The target was glycerol dehydrogenase from Enterobacteriaceae.

Target sequence: MDRIIQSPGKYIQGAGAIKRLGDYLKPLAERWLVVGDKFVLGFAEEMLRKSLADAGLAAEIAPFGGECSHNEINRLRDIAGNAKCTAVLGIGGGKTLDTAKALAHFMNVPVAIAPPSPPPMHRAARCR

Starting minibinder sequence: EDYVLYFDYFTLQGQRFAILWFIGEEGADKDWELSIPLIDGWVITLRRKDGELRAVIEWVDDN

This is the structural model for those sequences.
């Protein structure tokens, strides 16, 4: 087992930290495809849009369809292309994050992954 | 309300990553551990213990 230790990393604490999300994403890219599960977007979408916009970033919000498949990745890639996104943010459960990682890999762009709060932190949407 | 646990971004096998973990106020005061798959068997493990946060990136064989 190989190990790489990155400590101390950047550690950011504070109430209302989602409002500063755009400031943390800005060094990576300016045009973001946000792949989020439906539950997370249901309560956070407006704050996500505002946070990115306040930092001068473009955000295209794409609800995750529930399956990590080639068809879903192609759908999201088309959305990202039309919006000229140069990075992918995945926010949600494991399937959402896996999809965001795969999409960013195919697009050859940076990926930011944002797991949900613990516990329960793996409240991934069930596939149908 | 919410906390952001933000680790600096890094490059792993040509892929640029950033990790952003939103935790509730309850998670900010407790010890916890989270492992997140990256690519090709690489995993980042985030651990809060005694008020300290550490990150370890390791290759994990599934066997």
């Amino acid at each position: 087992m190989d190990r790489i230790i990155q400590s101390p990393g950047k550690y950011i604490q504070g109430a209302g930290a989602i409002k500063r999300l755009g400031d943390y994403l800005k060094p990576l890219a300016e045009r973001w495809l946000v792949v989020g599960d439906k539950f997370v977007l249901g309560f956070a979408e407006e704050m996500l849009r505002k946070s990115l916009a306040d930092a001068g970033l473009a955000a295209e919000i794409a609800p995750f369809g529930g399956e990590c498949s080639h068809n879903e990745i192609n759908r999201l890639r088309d959305i990202a292309g039309n919006a000229k996104c140069t990075a992918v943010l995945g926010i949600g459960g494991g399937k959402t994050l896996d999809t965001a990682k795969a999409l960013a890999h195919f697009m050859n762009v940076p990926v930011a992954i944002a797991p949900p709060s613990p516990p329960p932190m793996h409240r991934a949407a069930r596939c149908r | 309300e919410d906390y952001v646990l933000y680790f600096d971004y890094f490059t792993l096998q040509g892929q640029r990553f950033a990790i952003l973990w939103f935790i509730g106020e309850e998670g900010a005061d407790k010890d916890w551990e989270l492992s997140i798959p990256l690519i090709d068997g690489w995993v980042i493990t985030l651990r809060r213990k005694d008020g300290e946060l550490r990150a370890v990136i390791e290759w994990v064989d599934d066997n």

All structures were computer-generated, and every effect on binding was predicted from those models rather than measured.

In step 1, Phe10Gly made predicted binding worse, and the starting design remained the baseline. Phe10, in the binder's first strand, had no stable target contact, and the variant could not be placed reliably, so contacts did not explain the loss. Glycine forms β-strands poorly and may have destabilized the binder's sheet.

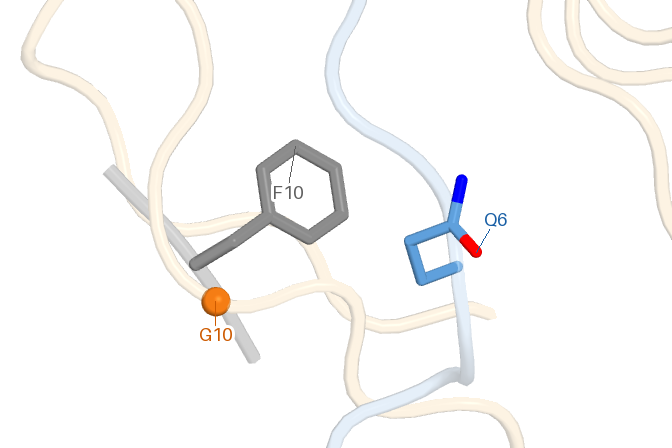
Phe10Gly near target Gln6, with the old side chain in gray, the new residue in orange and the target in blue. Throughout, dashed lines are the polar contacts of just the one model drawn; the description keeps to bonds found in a majority of the models.

When Phe7Val was introduced in step 2, predicted affinity rose, and the variant became the baseline. Val7, in the binder's first strand, kept the backbone hydrogen bond to target Lys10 and added packing against target Ile12 and Tyr24. Binder Leu5 and Phe22 also gained contact with target Ala17. A compact, β-branched side chain may have let the strand settle closer to this hydrophobic surface.

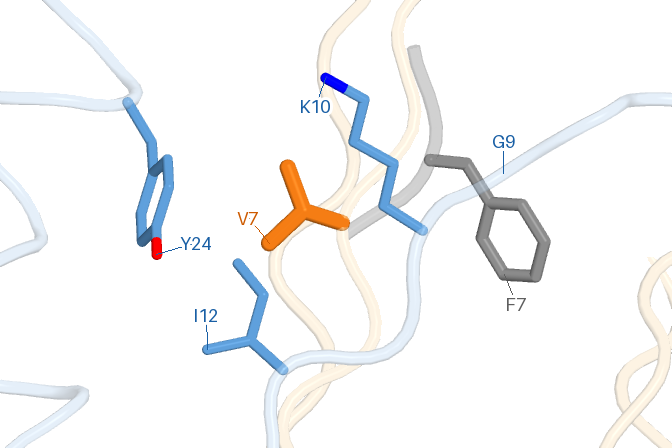
Phe7Val with target Gly9, Lys10, Ile12 and Tyr24.

Step 3, Glu33Asp/Asp61Ser, amounted to a neutral change in modelled binding and was not retained. Binder positions 33, in the third strand, and 61, in a loop, made no persistent target contact before or after. Binder Val7 lost its packing against target Ile12 without evident cost.

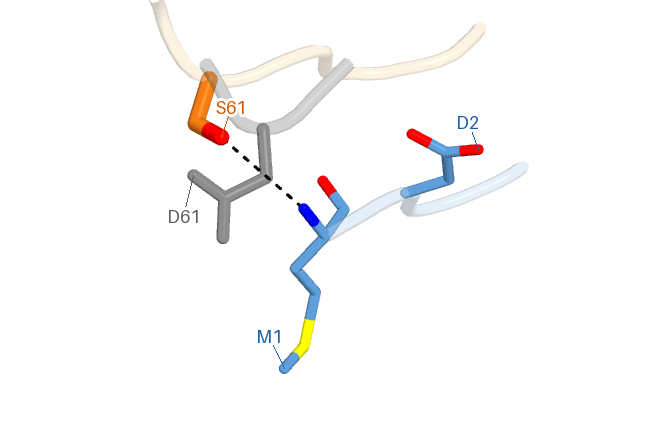
Asp61Ser with target Met1 and Asp2.

In step 4, Glu1Gln/Arg16His left predicted binding essentially where it was, and the baseline stood. Binder residue 1 only grazed the target in either form. In the binder's second strand, His16 lost the arginine's contact with target Leu28 but kept the packing against target Pro110 and the backbone hydrogen bond to target Val111, which may have mattered more.

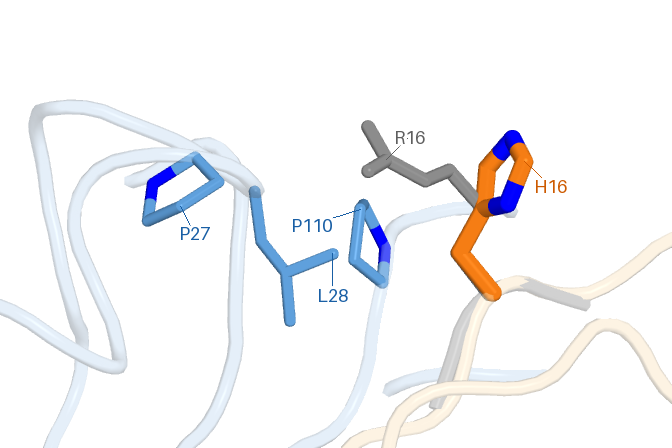
Arg16His with target Pro27, Leu28 and Pro110.

Applied to the baseline in step 5, Arg16Thr/Trp59Lys was predicted to be binding-neutral and was set aside. Like histidine, binder Thr16 retained target Pro110 and Val111 while losing Leu28. In the binder's fifth strand, Lys59 gave up the tryptophan's packing against target Asp2, and its backbone hydrogen bond moved from target Arg3 to Asp2. Contacts elsewhere were both gained and lost.

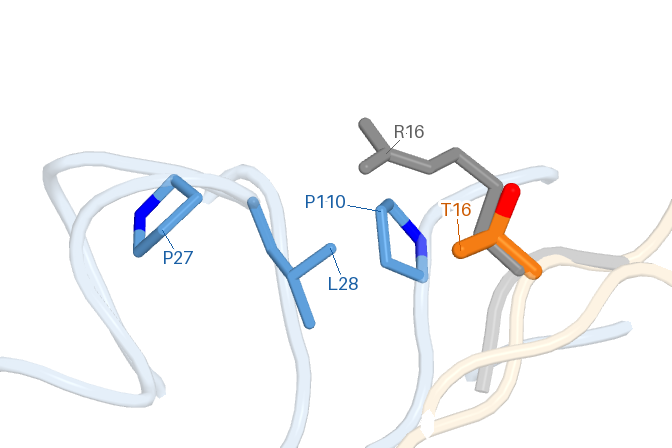
Arg16Thr with target Pro27, Leu28 and Pro110.

Under Val56Leu/Asp61Leu, in step 6, computed binding was about the same, and the baseline was kept. Binder Leu56, in the fifth strand, packed against target Ile4, which valine had only brushed, while binder Leu61 came just within reach of target Met1. Extra hydrophobic contact at the target's N-terminus brought no clear benefit.

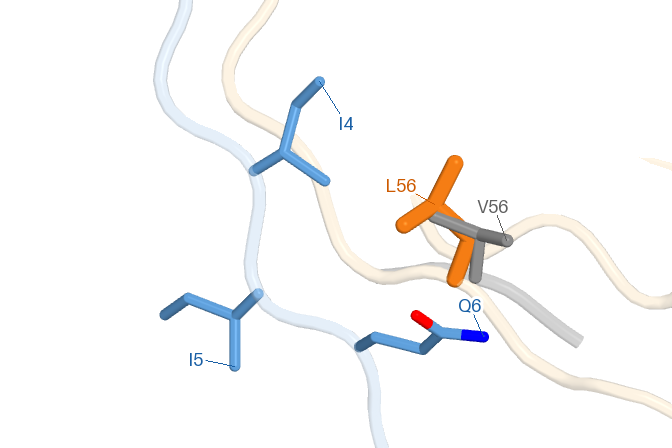
Val56Leu with target Ile4, Ile5 and Gln6.

When Arg47Thr was introduced in step 7, predicted affinity held, and the replacement was not adopted. Neither residue at this fourth-strand position engaged the target consistently, which probably explained why removing the charge mattered little.

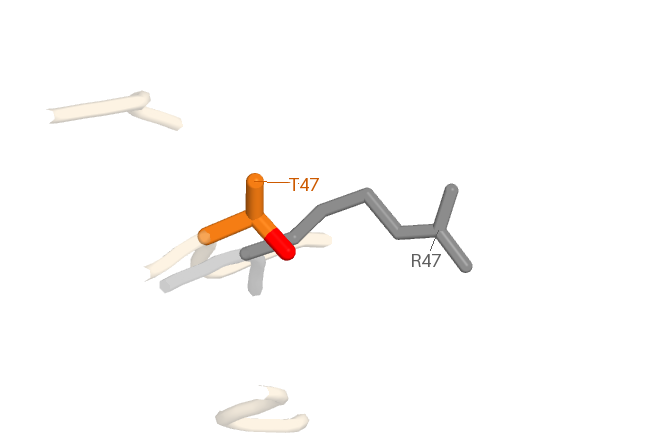
Arg47Thr, with no target residue close enough to be drawn.

Step 8, Phe22Tyr, was likewise neutral for predicted binding and was not carried forward. In the binder's second strand, both rings lay against target Ala17 and Ile18, and tyrosine added a hydrogen bond to the backbone of the latter. The cost of desolvating its hydroxyl, or contacts lost by binder Val4 and Val7, may have offset that bond.

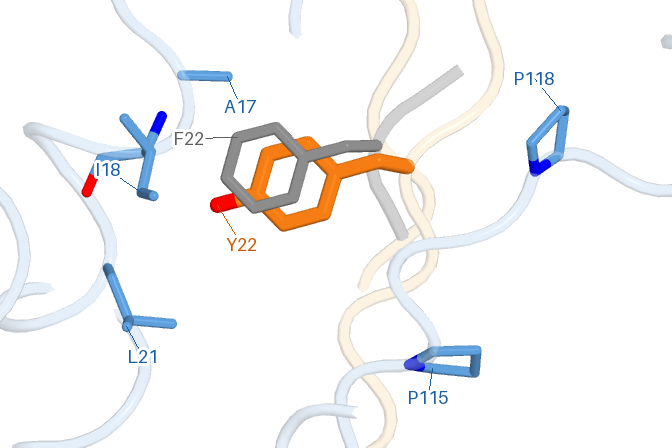
Phe22Tyr with target Ala17, Ile18, Leu21, Pro115 and Pro118.

In step 9, Phe17Tyr moved modelled binding in neither direction, leaving the baseline in place. Both side chains at this second-strand position packed against target Val111, and the added hydroxyl found no lasting partner on the target. Binder Ile23 lost contact with target Pro118.

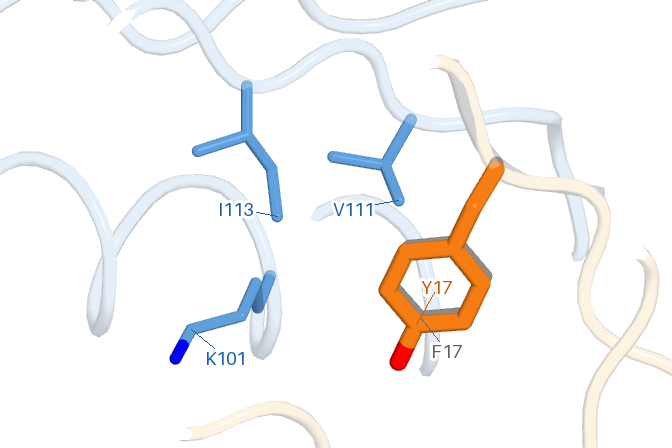
Phe17Tyr with target Lys101, Val111 and Ile113.

Applied to the baseline in step 10, Tyr6Arg/Ala18Ser strongly disfavored predicted binding and was rejected. Binder Tyr6, in the first strand, had rested on target Gly9. Binder Ala18, in the second, had packed against target Ala112 and formed backbone hydrogen bonds with target Val111 and Ile113. The variant had no reliable binding mode. Placing a charge or a hydroxyl at these packing sites may have been costly, but the two effects could not be separated.

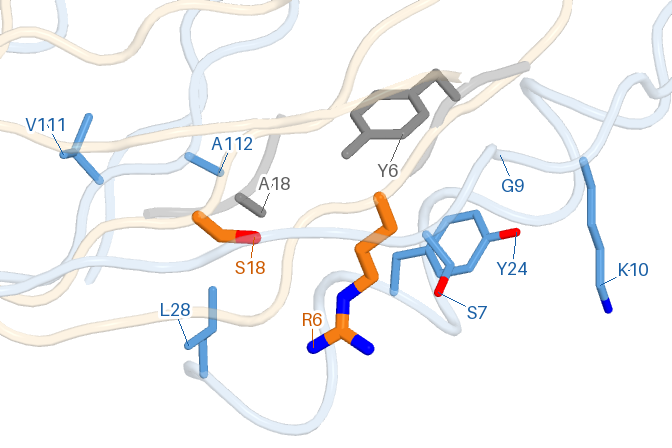
Tyr6Arg/Ala18Ser with target Ser7, Gly9, Lys10, Tyr24, Leu28, Val111 and Ala112.

Under Ala18Val/Trp42Tyr, in step 11, predicted binding was essentially unaffected, and the baseline was unchanged. Binder Val18 preserved the alanine's backbone pairing and packing and also reached target Leu28, so the site appeared to accept a somewhat larger nonpolar group. In the binder's fourth strand, Tyr42 lost the tryptophan's contact with target Ile5; opposing effects may have cancelled.

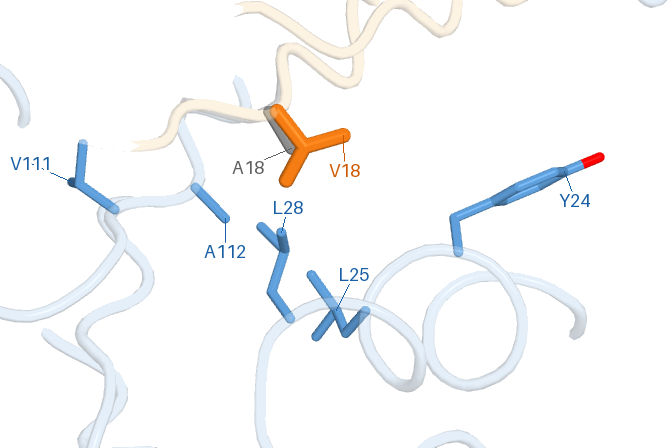
Ala18Val with target Tyr24, Leu25, Leu28, Val111 and Ala112.

When Leu20Lys was introduced in step 12, predicted affinity fell sharply, and the variant was discarded. Binder Leu20, in the second strand, had packed against target Leu21 and Tyr24 while its backbone paired with target Ile113. With lysine, no dependable complex was obtained, probably because a charged amine would have been buried against a hydrophobic surface.

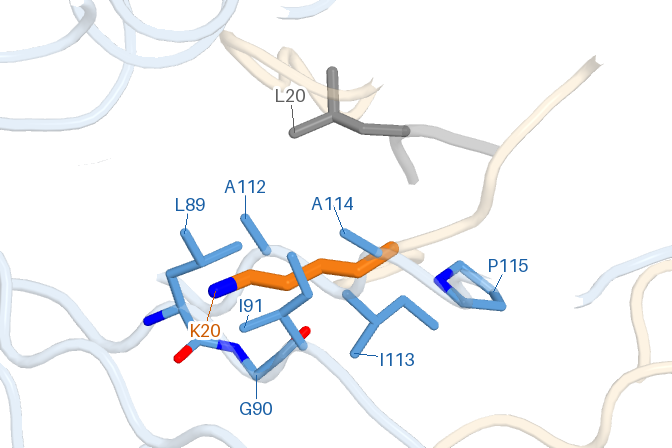
Leu20Lys superimposed on the baseline pose, with target residues including Leu89, Ile91, Ala112, Ile113 and Ala114.

Step 13, Phe17Trp/Gly24Pro, was an improvement in predicted binding and became the baseline. Binder Trp17 kept the contact with target Val111 and added packing against target Lys101, whose aliphatic stem can support a broad ring. Further along the second strand, binder Pro24 packed against target Ser117, where glycine had made no stable contact. Either the larger ring or the stiffer backbone may have helped; neither was tested alone.

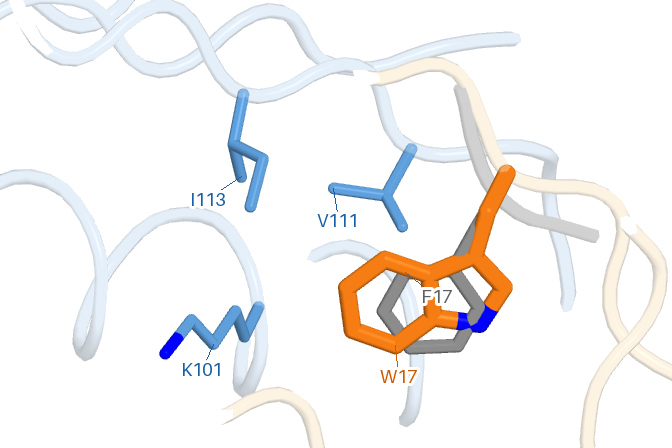
Phe17Trp with target Lys101, Val111 and Ile113.

In step 14, Trp59Lys alone left computed binding essentially unmoved and was not kept. The fifth-strand tryptophan had only skimmed target Met1 and Asp2, and lysine was similarly loose against target Asp2 and Arg3, suggesting little dependence on this side chain.

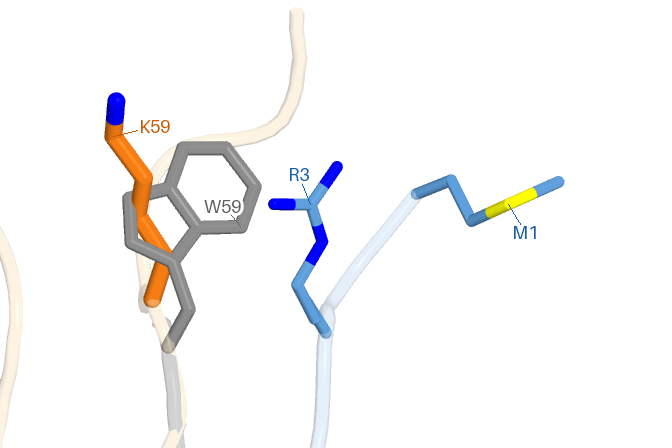
Trp59Lys with target Met1 and Arg3.

Applied to the baseline in step 15, Asp8Tyr was binding-neutral in the prediction and was not adopted. The first-strand aspartate had hydrogen-bonded to target Ser7. Tyrosine bonded to that residue's backbone and packed against target Pro8 and Gly9. Further contacts appeared elsewhere, so the contacts did not account for the lack of benefit.

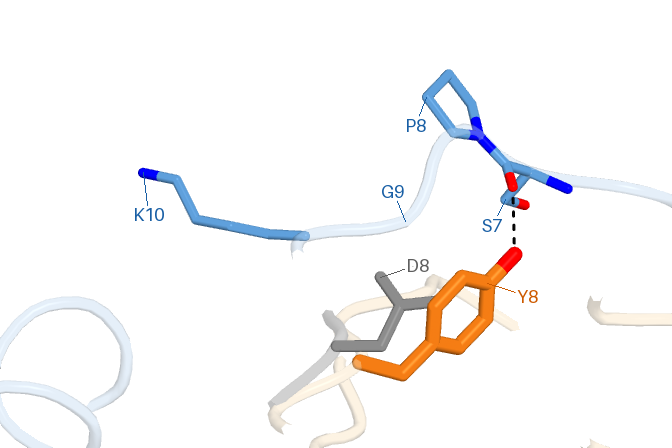
Asp8Tyr with target Ser7, Pro8, Gly9 and Lys10.

Under Tyr6Ile/Leu53Glu, in step 16, expected binding was about the same, and the baseline stood. Binder Ile6 packed against target Tyr11 as tyrosine had, suggesting that an aromatic ring was not required. In the binder's fifth strand, Glu53 also reached target Tyr11, whereas leucine had lacked a consistent contact.

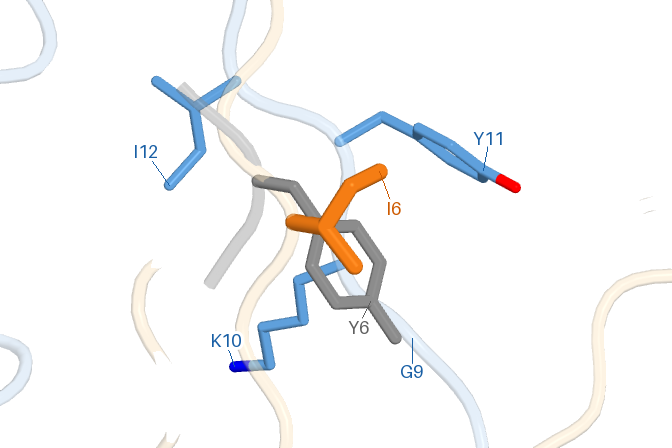
Tyr6Ile with target Gly9, Lys10, Tyr11 and Ile12.

When Ile19Val was introduced in step 17, predicted affinity rose, and the replacement was carried forward. Both residues at this second-strand position packed against target Ile113. With valine, binder Ile36 also reached that residue, although binder Tyr9 lost contact with target Leu28. Trimming one carbon while retaining β-branching may have made room for the neighboring strand.

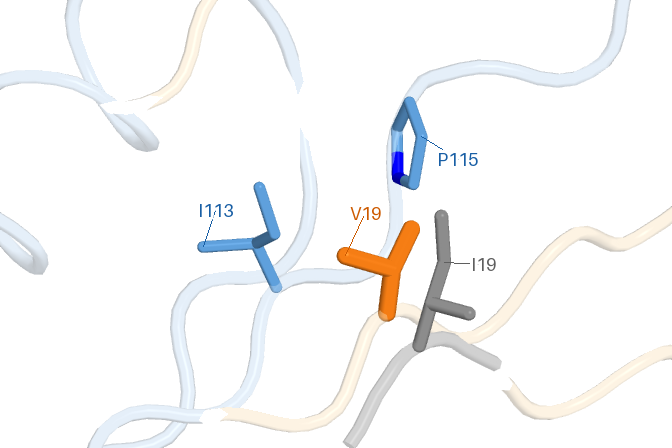
Ile19Val with target Ile113 and Pro115.

Step 18, Gly27Ile/Trp59Lys, was a neutral change in modelled binding and was not retained. In a binder loop, Ile27 packed against target Pro120, where glycine had only grazed target Met121. Binder Lys59 lost the tryptophan's packing against target Met1. Binder Phe22 exchanged its backbone hydrogen bond to target Ser117 for packing against target Ala17, so gains and losses may have balanced.

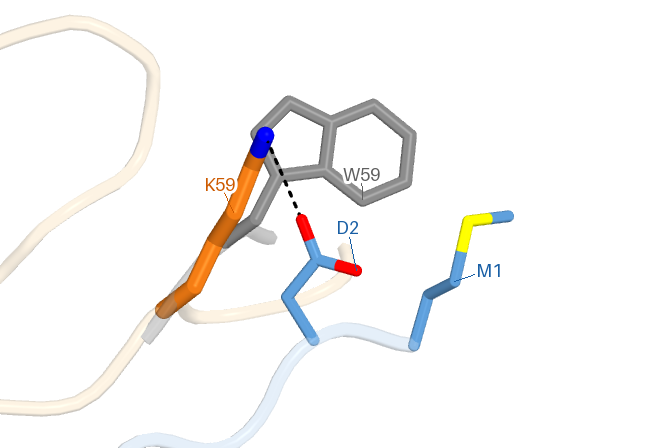
Trp59Lys with target Met1 and Asp2.

The best design was that of step 17, carrying Phe7Val/Phe17Trp/Ile19Val/Gly24Pro. It was predicted to bind far better than the starting design, and its interface was modelled with confidence.

Final sequence: EDYVLYVDYFTLQGQRWAVLWFIPEEGADKDWELSIPLIDGWVITLRRKDGELRAVIEWVDDN

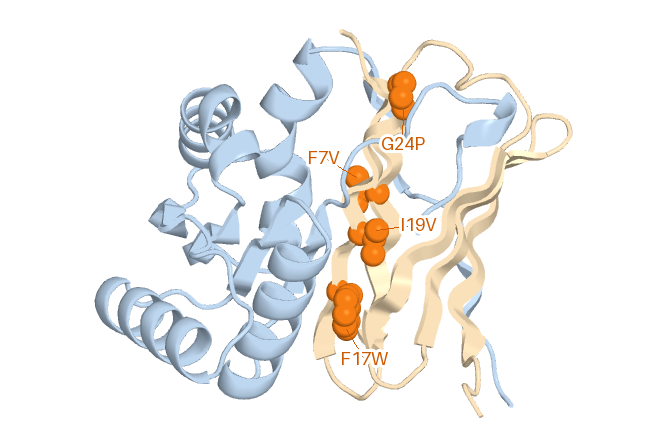
The final complex, with the target in pale blue, the binder in pale orange and side chains differing from the start as orange spheres.

Overall, the predictions favored a binder that paired its backbone with the target's strands and covered the adjoining surface with nonpolar side chains. Binder residues 16, 18 and 20 paired with target Val111 and Ile113, binder residues 5 and 7 with target Ile12 and Gly9, and binder residues 55 and 57 with target Gln6 and Ile4. The binder's third strand added packing against target Ile113, Pro115 and Pro118.

On the binder, the models preferred valine to the larger residues compared at positions 7 and 19, and leucine to lysine at 20, facing target Leu21. Tryptophan at 17 and proline at 24 were favored as a pair. Alanine or valine was accepted at 18, tyrosine or isoleucine at 6, and phenylalanine or tyrosine at 22, while positions 16 and 59 tolerated quite different side chains. The predictions argued against lysine at 20, glycine at 10, and arginine at 6 combined with serine at 18. Added contacts at binder positions 8, 27 and 56 came with no clear gain in predicted binding.